Designing a minibinder against a putative ABC transporter ATP-binding protein

The target's only cysteine lies within a site where a binder strand can hydrogen-bond to target strands on both sides. The target is a putative ABC transport system ATP-binding protein from Microbacteriaceae.

Target sequence: MFQQFFLNPNASVLENVVLPLKIAGVGARERKARGIAVLAQLELDDKARNKAIDLSGGQKQRVVIARALVNNPKVIFADEPTGNLDSATGRLVEDMLFTLNKEHGITLVIVTHDTELAARCDRQMFIRDGREVRSLDNQGAAA

Starting minibinder: MSMYERPAQYVAIAAPKGKKDWKVYEKDGKLIMEVPLDDGIILEIIIDKDGNVSVNKKPESERQ

The predicted pose of the binder on its target:
Amino acid sequence: MFQQFFLNPNASVLENVVLPLKIAGVGARERKARGIAVLAQLELDDKARNKAIDLSGGQKQRVVIARALVNNPKVIFADEPTGNLDSATGRLVEDMLFTLNKEHGITLVIVTHDTELAARCDRQMFIRDGREVRSLDNQGAAA
Amino acid sequence: MSMYERPAQYVAIAAPKGKKDWKVYEKDGKLIMEVPLDDGIILEIIIDKDGNVSVNKKPESERQ
Repeated sequence: MFQQFFLNPNASVLENVVLPLKIAGVGARERKARGIAVLAQLELDDKARNKAIDLSGGQKQRVVIARALVNNPKVIFADEPTGNLDSATGRLVEDMLFTLNKEHGITLVIVTHDTELAARCDRQMFIRDGREVRSLDNQGAAA
Repeated sequence: MSMYERPAQYVAIAAPKGKKDWKVYEKDGKLIMEVPLDDGIILEIIIDKDGNVSVNKKPESERQ
């Protein structure tokens, strides 16, 4: 939940992405084909043979997203998905997430301190001490 | 380190078909949001007292 990145740094990008398929018993040829397809979706297929340690923070985050996509999920849960990224790089990653939402029918569940990221979603709750705290702006709009 | 209470954060949802028949309620000291998905599945988002977020799926027939 608090983890931003969880990649094997000495494994290739492709090996990191297809790990869920390998655990599920999917054969090597199919794993490779599906892994390359999700990497291409995130504009990272040219890095498939690179070691994960050699990627930028933004590229590493896209590999994490690709790994989440490789089993064709209905929902992605993202805890602070851009918390380690500068503003410009973070925006690119956010745009890719919302493309998945709008064009691929994926529901996003996002935990974040970033007010602008939360505002891009359909609904947001501001949580303090396990309880929802109302925003003055949201209270006026929600009434 | 993870024993410290989480600071205030947003829990935000983007669904492919927008907001429809979402429920928010409290049960046993937890905040629960139910988000209907396609195919008769309910996404259950649970926020506990410590601010931990978990996500489950359940069939619509088990909605209570």

All structures and binding outcomes here are computed, not measured.

The binder has 64 residues, and higher numbers always refer to the target. Its first strand, Gln9 to Ala14, pairs with target Leu108 to Thr112 on one side and Asp122 to Ile127 on the other. Later strands cover target Val75, Phe77 and Val109. Each candidate is made from, and compared with, the best design so far, called the parent sequence.

Candidate 1. Changing glutamine 9 to glutamate, lysine 19 to aspartate, leucine 31 to valine and methionine 33 to leucine weakens predicted binding. Gln9 hydrogen-bonds to target Glu80, whereas Glu9 places a negative charge near both Asp79 and Glu80. Repulsion is a plausible cause, although Leu33 also loses methionine's contact with target Arg123.

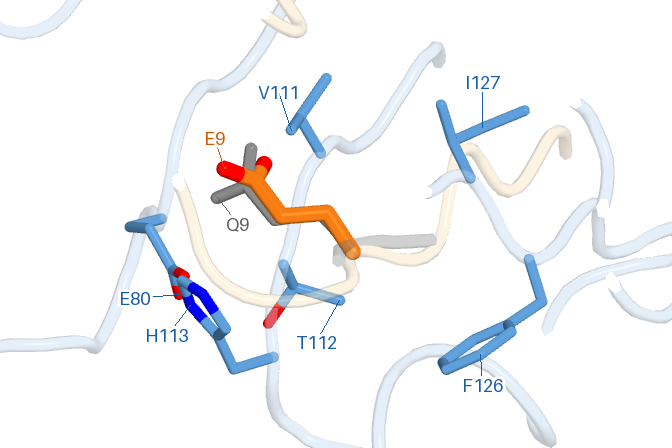
Glutamine 9 to glutamate near Glu80, Val111 and His113, with the old side chain gray, the new one orange and target residues blue. Here and below, any dashes link polar atoms that lie close in one sampled model; the discussion ignores those that don't recur across predictions.

Candidate 2. With arginine 6 to valine, tyrosine 10 to glutamine, alanine 12 to tryptophan and valine 24 to isoleucine, the design is predicted to bind far worse. No reliable bound arrangement emerges. In the parent sequence, Ala12 sits against target Ala118, Cys121 and Gln124, where tryptophan may not fit. Removing the Tyr10 ring from target Phe126 could also contribute.

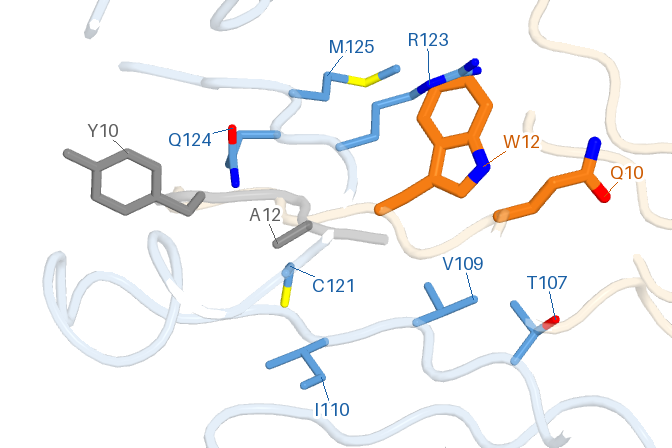
Alanine 12 to tryptophan and tyrosine 10 to glutamine, with target Ile110, Cys121 and Gln124.

Candidate 3. Alanine 14 to valine is expected to hurt. Valine keeps the contacts with target Phe98, Leu108 and Cys121 and adds packing against Asn101, but binder Val11 loses contact with Met125. A side chain that branches next to the backbone may disturb how the strand sits.

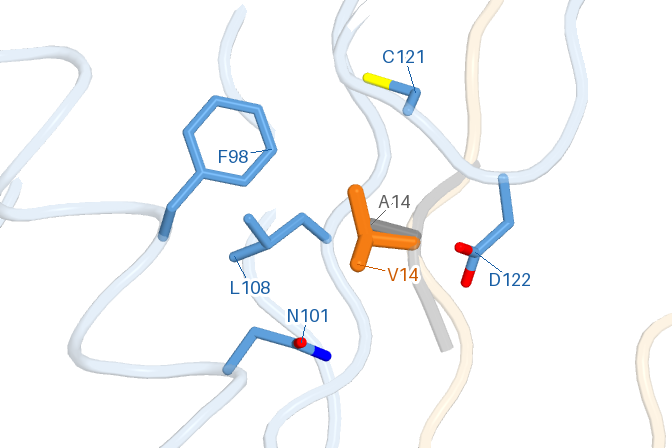
Alanine 14 to valine among target Phe98, Asn101, Leu108 and Cys121.

Candidate 4. The edits are glutamine 9 to tyrosine, proline 16 to lysine, leucine 37 to tyrosine and lysine 49 to tyrosine, and predicted affinity decreases. Tyr9 trades the hydrogen bond to target Glu80 for packing against His113 and Ile127. Lys16 meets Thr107 through a backbone hydrogen bond in place of proline's packing, and Tyr37 reaches Lys74 and Val75. These mixed changes reveal no clear cause.

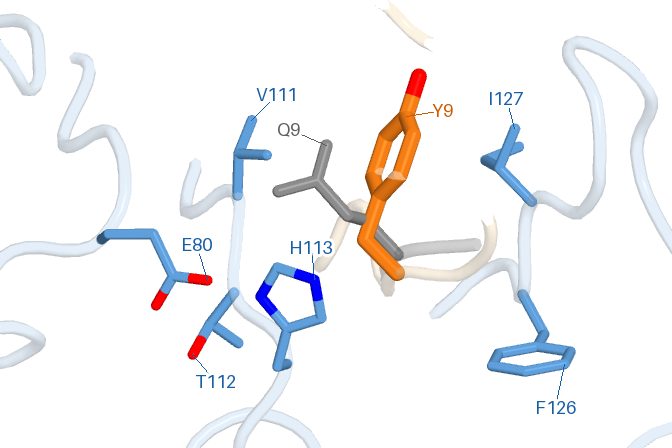
Glutamine 9 to tyrosine beside target Glu80, His113 and Ile127.

Candidate 5. Changing valine 55 to leucine makes the modelled interaction stronger. This fifth-strand residue still rests on target Phe77 and now reaches Val109 as well. The extra carbon probably lets it cover the hydrophobic face of the target's sheet more fully. Leu55 is carried forward.

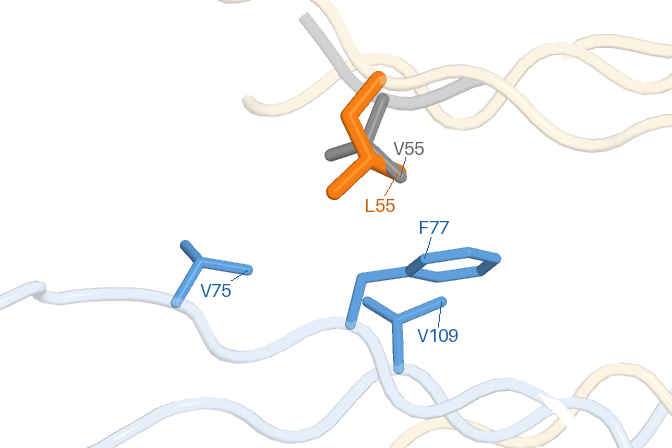
Valine 55 to leucine, with target Val75, Phe77 and Val109.

Candidate 6. With glutamine 9 to phenylalanine, isoleucine 13 to valine, proline 16 to valine and valine 24 to threonine, predicted affinity increases. Phe9 gives up the hydrogen bond to target Glu80 and lies against Val111 and Ile127, suitable partners for a nonpolar ring. Thr24 exchanges contact with Met125 for a hydrogen bond to Arg123. Val13 preserves the backbone pairing, while Val16 touches less of the target than proline does. No edit can be credited alone, and all four enter the parent sequence.

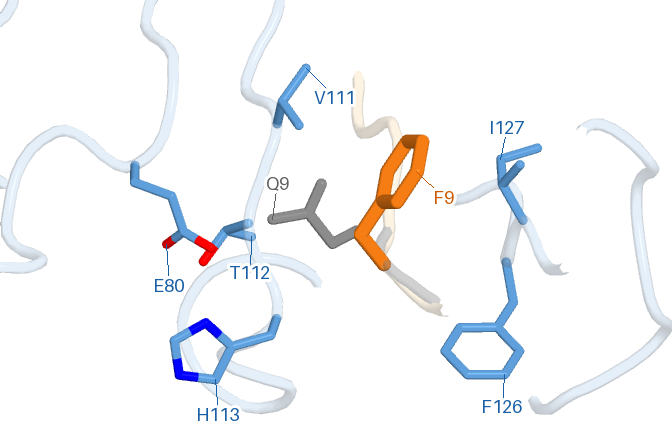
Glutamine 9 to phenylalanine near target Glu80, Val111 and Ile127.

Candidate 7. Phenylalanine 9 to isoleucine, alanine 12 to isoleucine, alanine 15 to lysine and threonine 24 to tyrosine together make predicted binding much weaker. The binder cannot be placed with confidence. Crowding between position 12 and target Cys121 is one possibility, but the edits also remove the Phe9 ring and the Thr24 hydroxyl that bonds to Arg123.

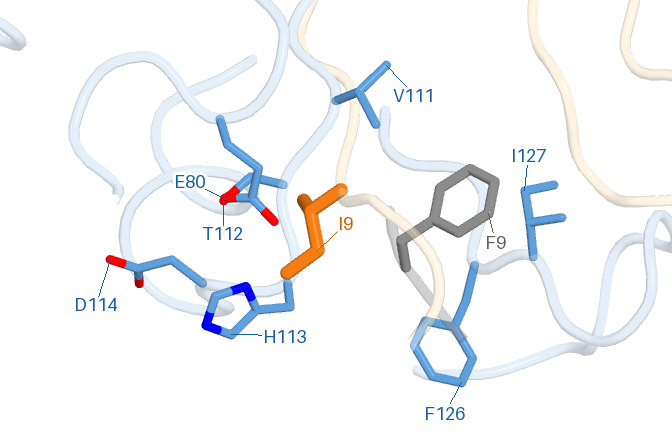
Phenylalanine 9 to isoleucine, overlaid on the parent's pose near target Val111 and Ile127.

Candidate 8. Tyrosine 10 to phenylalanine leaves predicted affinity about the same. The hydrogen bond to target Thr115 disappears, but the ring stays against Thr112, Thr115, Ala118 and Phe126 and adds His113 and Leu136. The ring therefore seems to matter more than the hydroxyl. The parent sequence keeps Tyr10.

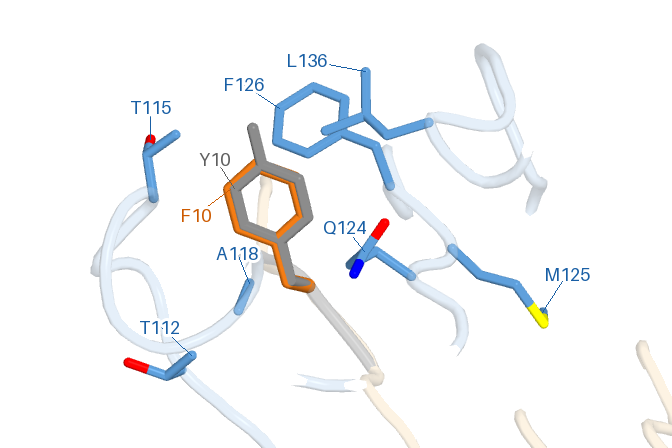
Tyrosine 10 to phenylalanine among target Thr115, Ala118 and Phe126.

Candidate 9. Combining methionine 1 to lysine, phenylalanine 9 to methionine, alanine 15 to arginine and lysine 49 to histidine is expected to hurt greatly. Met9 no longer packs against target Ile127, Arg15 loses the backbone hydrogen bond to Asn101, and binder Pro7 loses its pairing with Asp129. Positions 1 and 49 hardly engage the target, which suggests loosening at both ends of the first strand.

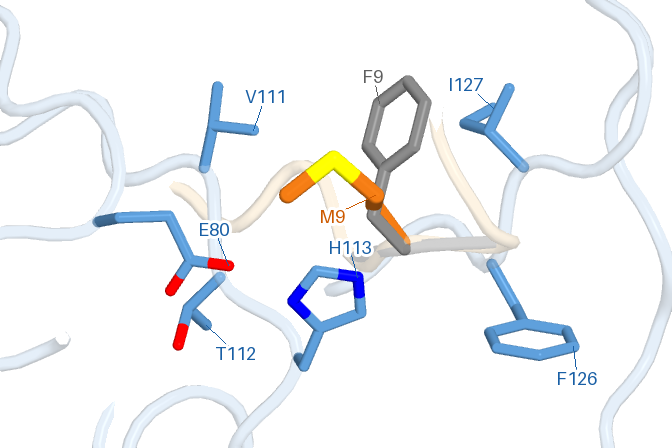
Phenylalanine 9 to methionine beside target Val111, His113 and Ile127.

Candidate 10. After changing threonine 24 to leucine, the modelled interaction is essentially unchanged. This second-strand position swaps its hydrogen bond to target Arg123 for nonpolar contact with Met125, apparently an even trade. Thr24 stays.

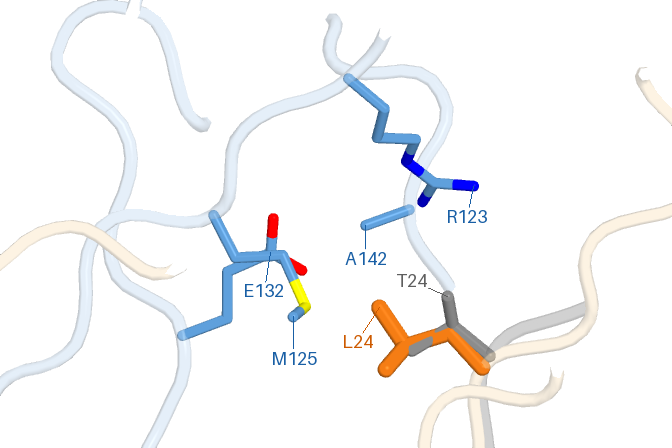
Threonine 24 to leucine, with target Arg123 and Met125.

Candidate 11. With phenylalanine 9 to glutamate, tyrosine 10 to leucine, tryptophan 22 to tyrosine and threonine 24 to isoleucine, predicted affinity decreases sharply. There is no dependable model of the complex to inspect. Plausible causes are the loss of both aromatic rings from the first strand and the return of a negative charge near target Asp79 and Glu80.

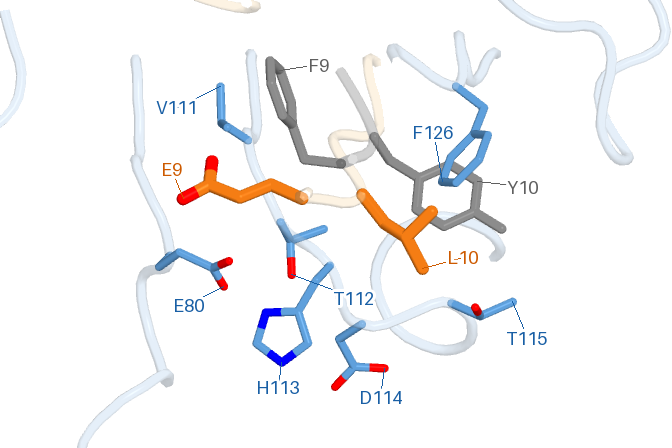
Tyrosine 10 to leucine and phenylalanine 9 to glutamate, overlaid on the parent's pose near target Glu80, Thr115 and Phe126.

Candidate 12. The design carrying alanine 15 to methionine, glutamate 26 to threonine, methionine 33 to asparagine and leucine 55 to methionine is predicted to bind much worse. Thr26 cannot keep the salt bridge to target Arg131. Asn33 loses contact with Arg123 and puts a polar amide against Met125. These changes may outweigh the wider reach of Met55, which touches Val75 and Val109 as well as Phe77.

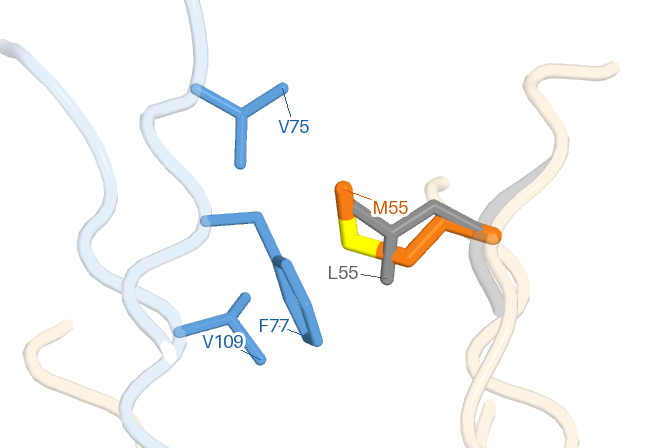
Leucine 55 to methionine beside target Val75, Phe77 and Val109.

Candidate 13. The edits are phenylalanine 9 to lysine, alanine 12 to valine, valine 13 to isoleucine and valine 16 to proline, and the modelled interaction gets far weaker. The last two restore starting residues. Lys9 loses the ring's packing against target Ile127, while Val12 adds contact with Ile110 and binder Tyr10 stops packing against Thr112. Even valine may crowd position 12, though its effect is not isolated.

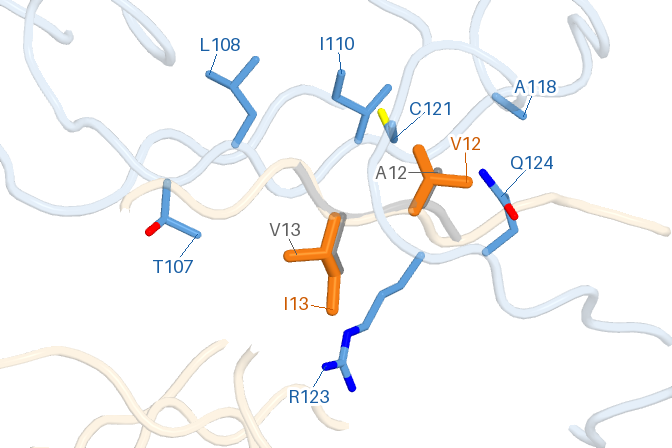
Alanine 12 to valine and valine 13 to isoleucine, with target Ile110, Ala118, Cys121 and Arg123.

Candidate 14. Alanine 14 to arginine makes little difference to predicted binding. Arginine retains the contacts with target Phe98, Leu108 and Cys121 and adds hydrogen bonds to Asn101 and the Arg120 backbone. Size alone thus cannot explain the result with valine here. Arginine is unbranched near the backbone and can probably bend away. Ala14 is retained.

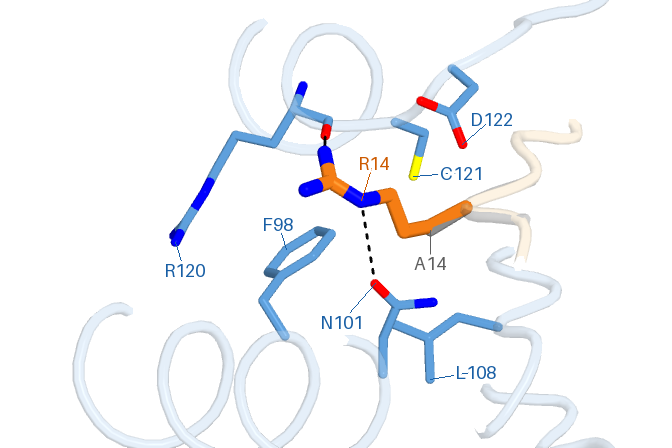
Alanine 14 to arginine among target Phe98, Asn101 and Arg120.

Candidate 15. Leucine 43 to aspartate makes predicted binding far weaker. Leucine, on the fourth strand, rests against target Val75, which aspartate scarcely reaches. The hydrogen bond from binder Thr24 to Arg123 also goes. The likely cost is lost hydrophobic packing, together with a charge placed where it has no partner.

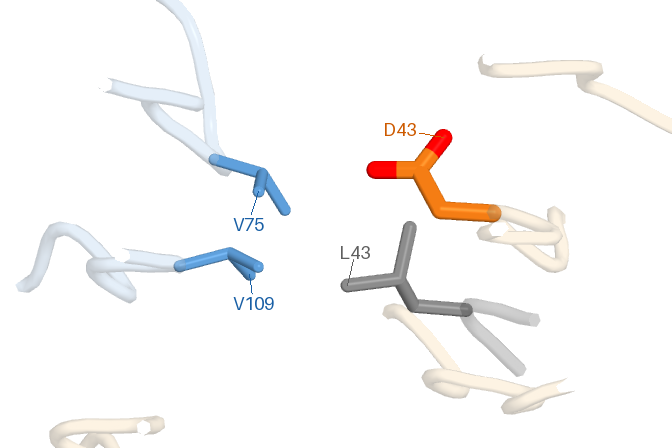
Leucine 43 to aspartate near target Val75 and Val109.

Candidate 16. Tryptophan 22 to isoleucine is expected to help. In this binder loop, tryptophan lies against target Asp122 and Arg123. Isoleucine keeps the Arg123 contact and gains a backbone hydrogen bond to it, perhaps because a smaller side chain lets the loop settle closer. Elsewhere, binder Asp38 gains a salt bridge to Lys74. Ile22 joins the parent sequence.

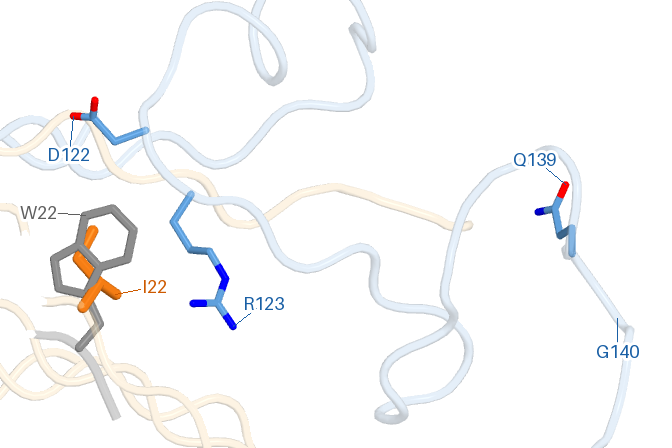
Tryptophan 22 to isoleucine beside target Asp122 and Arg123.

Candidate 17. With aspartate 48 to lysine, predicted affinity holds roughly steady. Either residue only grazes target Gly130, so reversing the charge probably has little to act on. Asp48 stays.

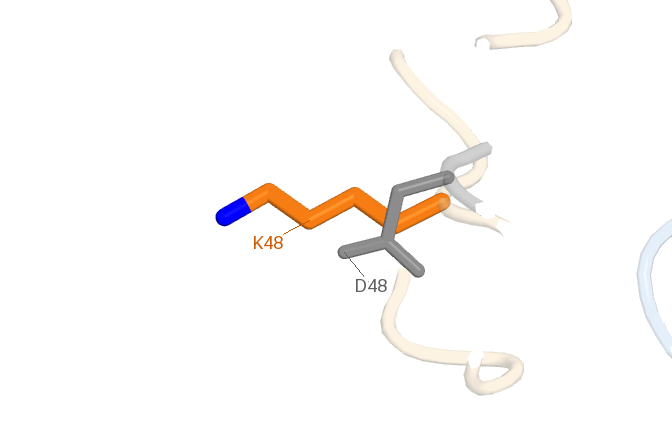
Aspartate 48 to lysine, with no target residue near enough to draw.

Candidate 18. Changing valine 11 to tryptophan makes the modelled interaction much weaker. Val11, in the middle of the first strand, pairs with the backbone of target Met125. Trp11 loses that bond and meets His113 and Leu136 as the binder shifts. Phe9 also stops packing against Ile127, and Met33 leaves Arg123. The bulky indole appears to push the strand out of place.

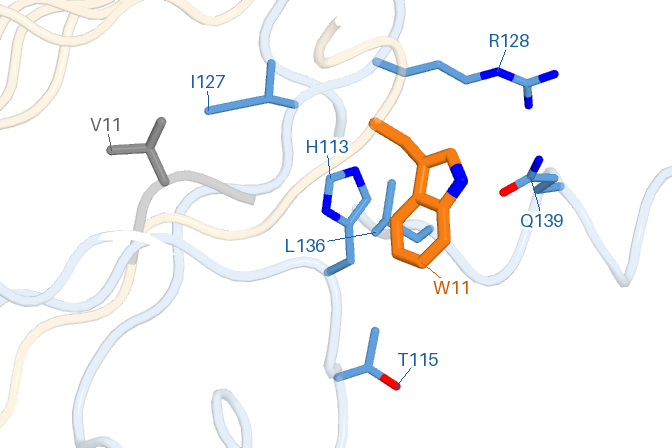
Valine 11 to tryptophan near target His113 and Leu136, with the old binder overlaid on the new pose.

Candidate 19. Aspartate 38 to tryptophan is expected neither to help nor to hurt. The salt bridge to target Lys74 gives way to packing against the same lysine, which may compensate. Binder Lys19 also replaces Lys20 as the partner of target Asp122. The edit is not carried forward.

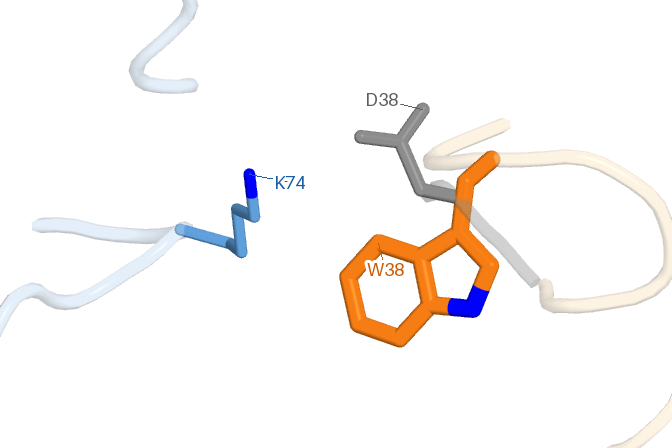
Aspartate 38 to tryptophan beside target Lys74.

The best design overall is candidate 16, which has a confidently modelled interface and is predicted to bind far better than the start. It carries Phe9, Val13, Val16, Ile22, Thr24 and Leu55.

Final sequence: MSMYERPAFYVAVAAVKGKKDIKTYEKDGKLIMEVPLDDGIILEIIIDKDGNVSLNKKPESERQ

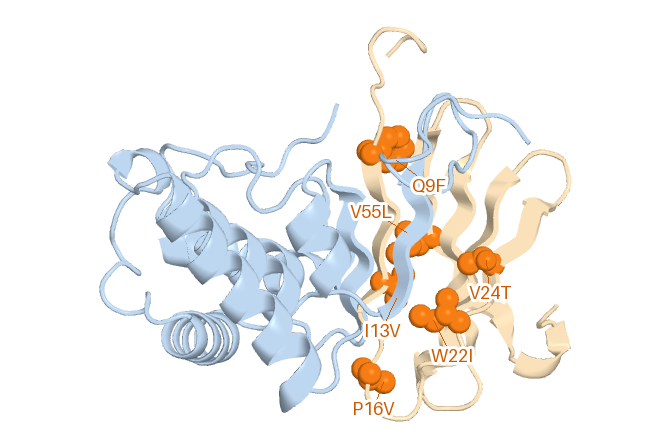
The final complex, with the target pale blue, the binder pale orange and side chains that differ from the start as orange spheres.

The predictions favor a binder whose residues 9 to 14 pair with the target's backbone on both sides. Position 10 accepts tyrosine or phenylalanine against target Phe126. Position 11 suits valine far better than tryptophan, and position 14 takes alanine or arginine in preference to valine. Phenylalanine at 9, against target Val111 and Ile127, and alanine at 12, beside Cys121, also appear favored, although that evidence comes only from combined edits.

Around this strand, the predictions favor leucines at 43 and 55 over target Val75 and Phe77, and isoleucine at 22 beside Arg123. Positions 24, 38 and 48 tolerate the single edits tried. The features to avoid are a negative charge at 43 and a bulky ring at 11, and probably also an acid at 9 or anything larger than alanine at 12.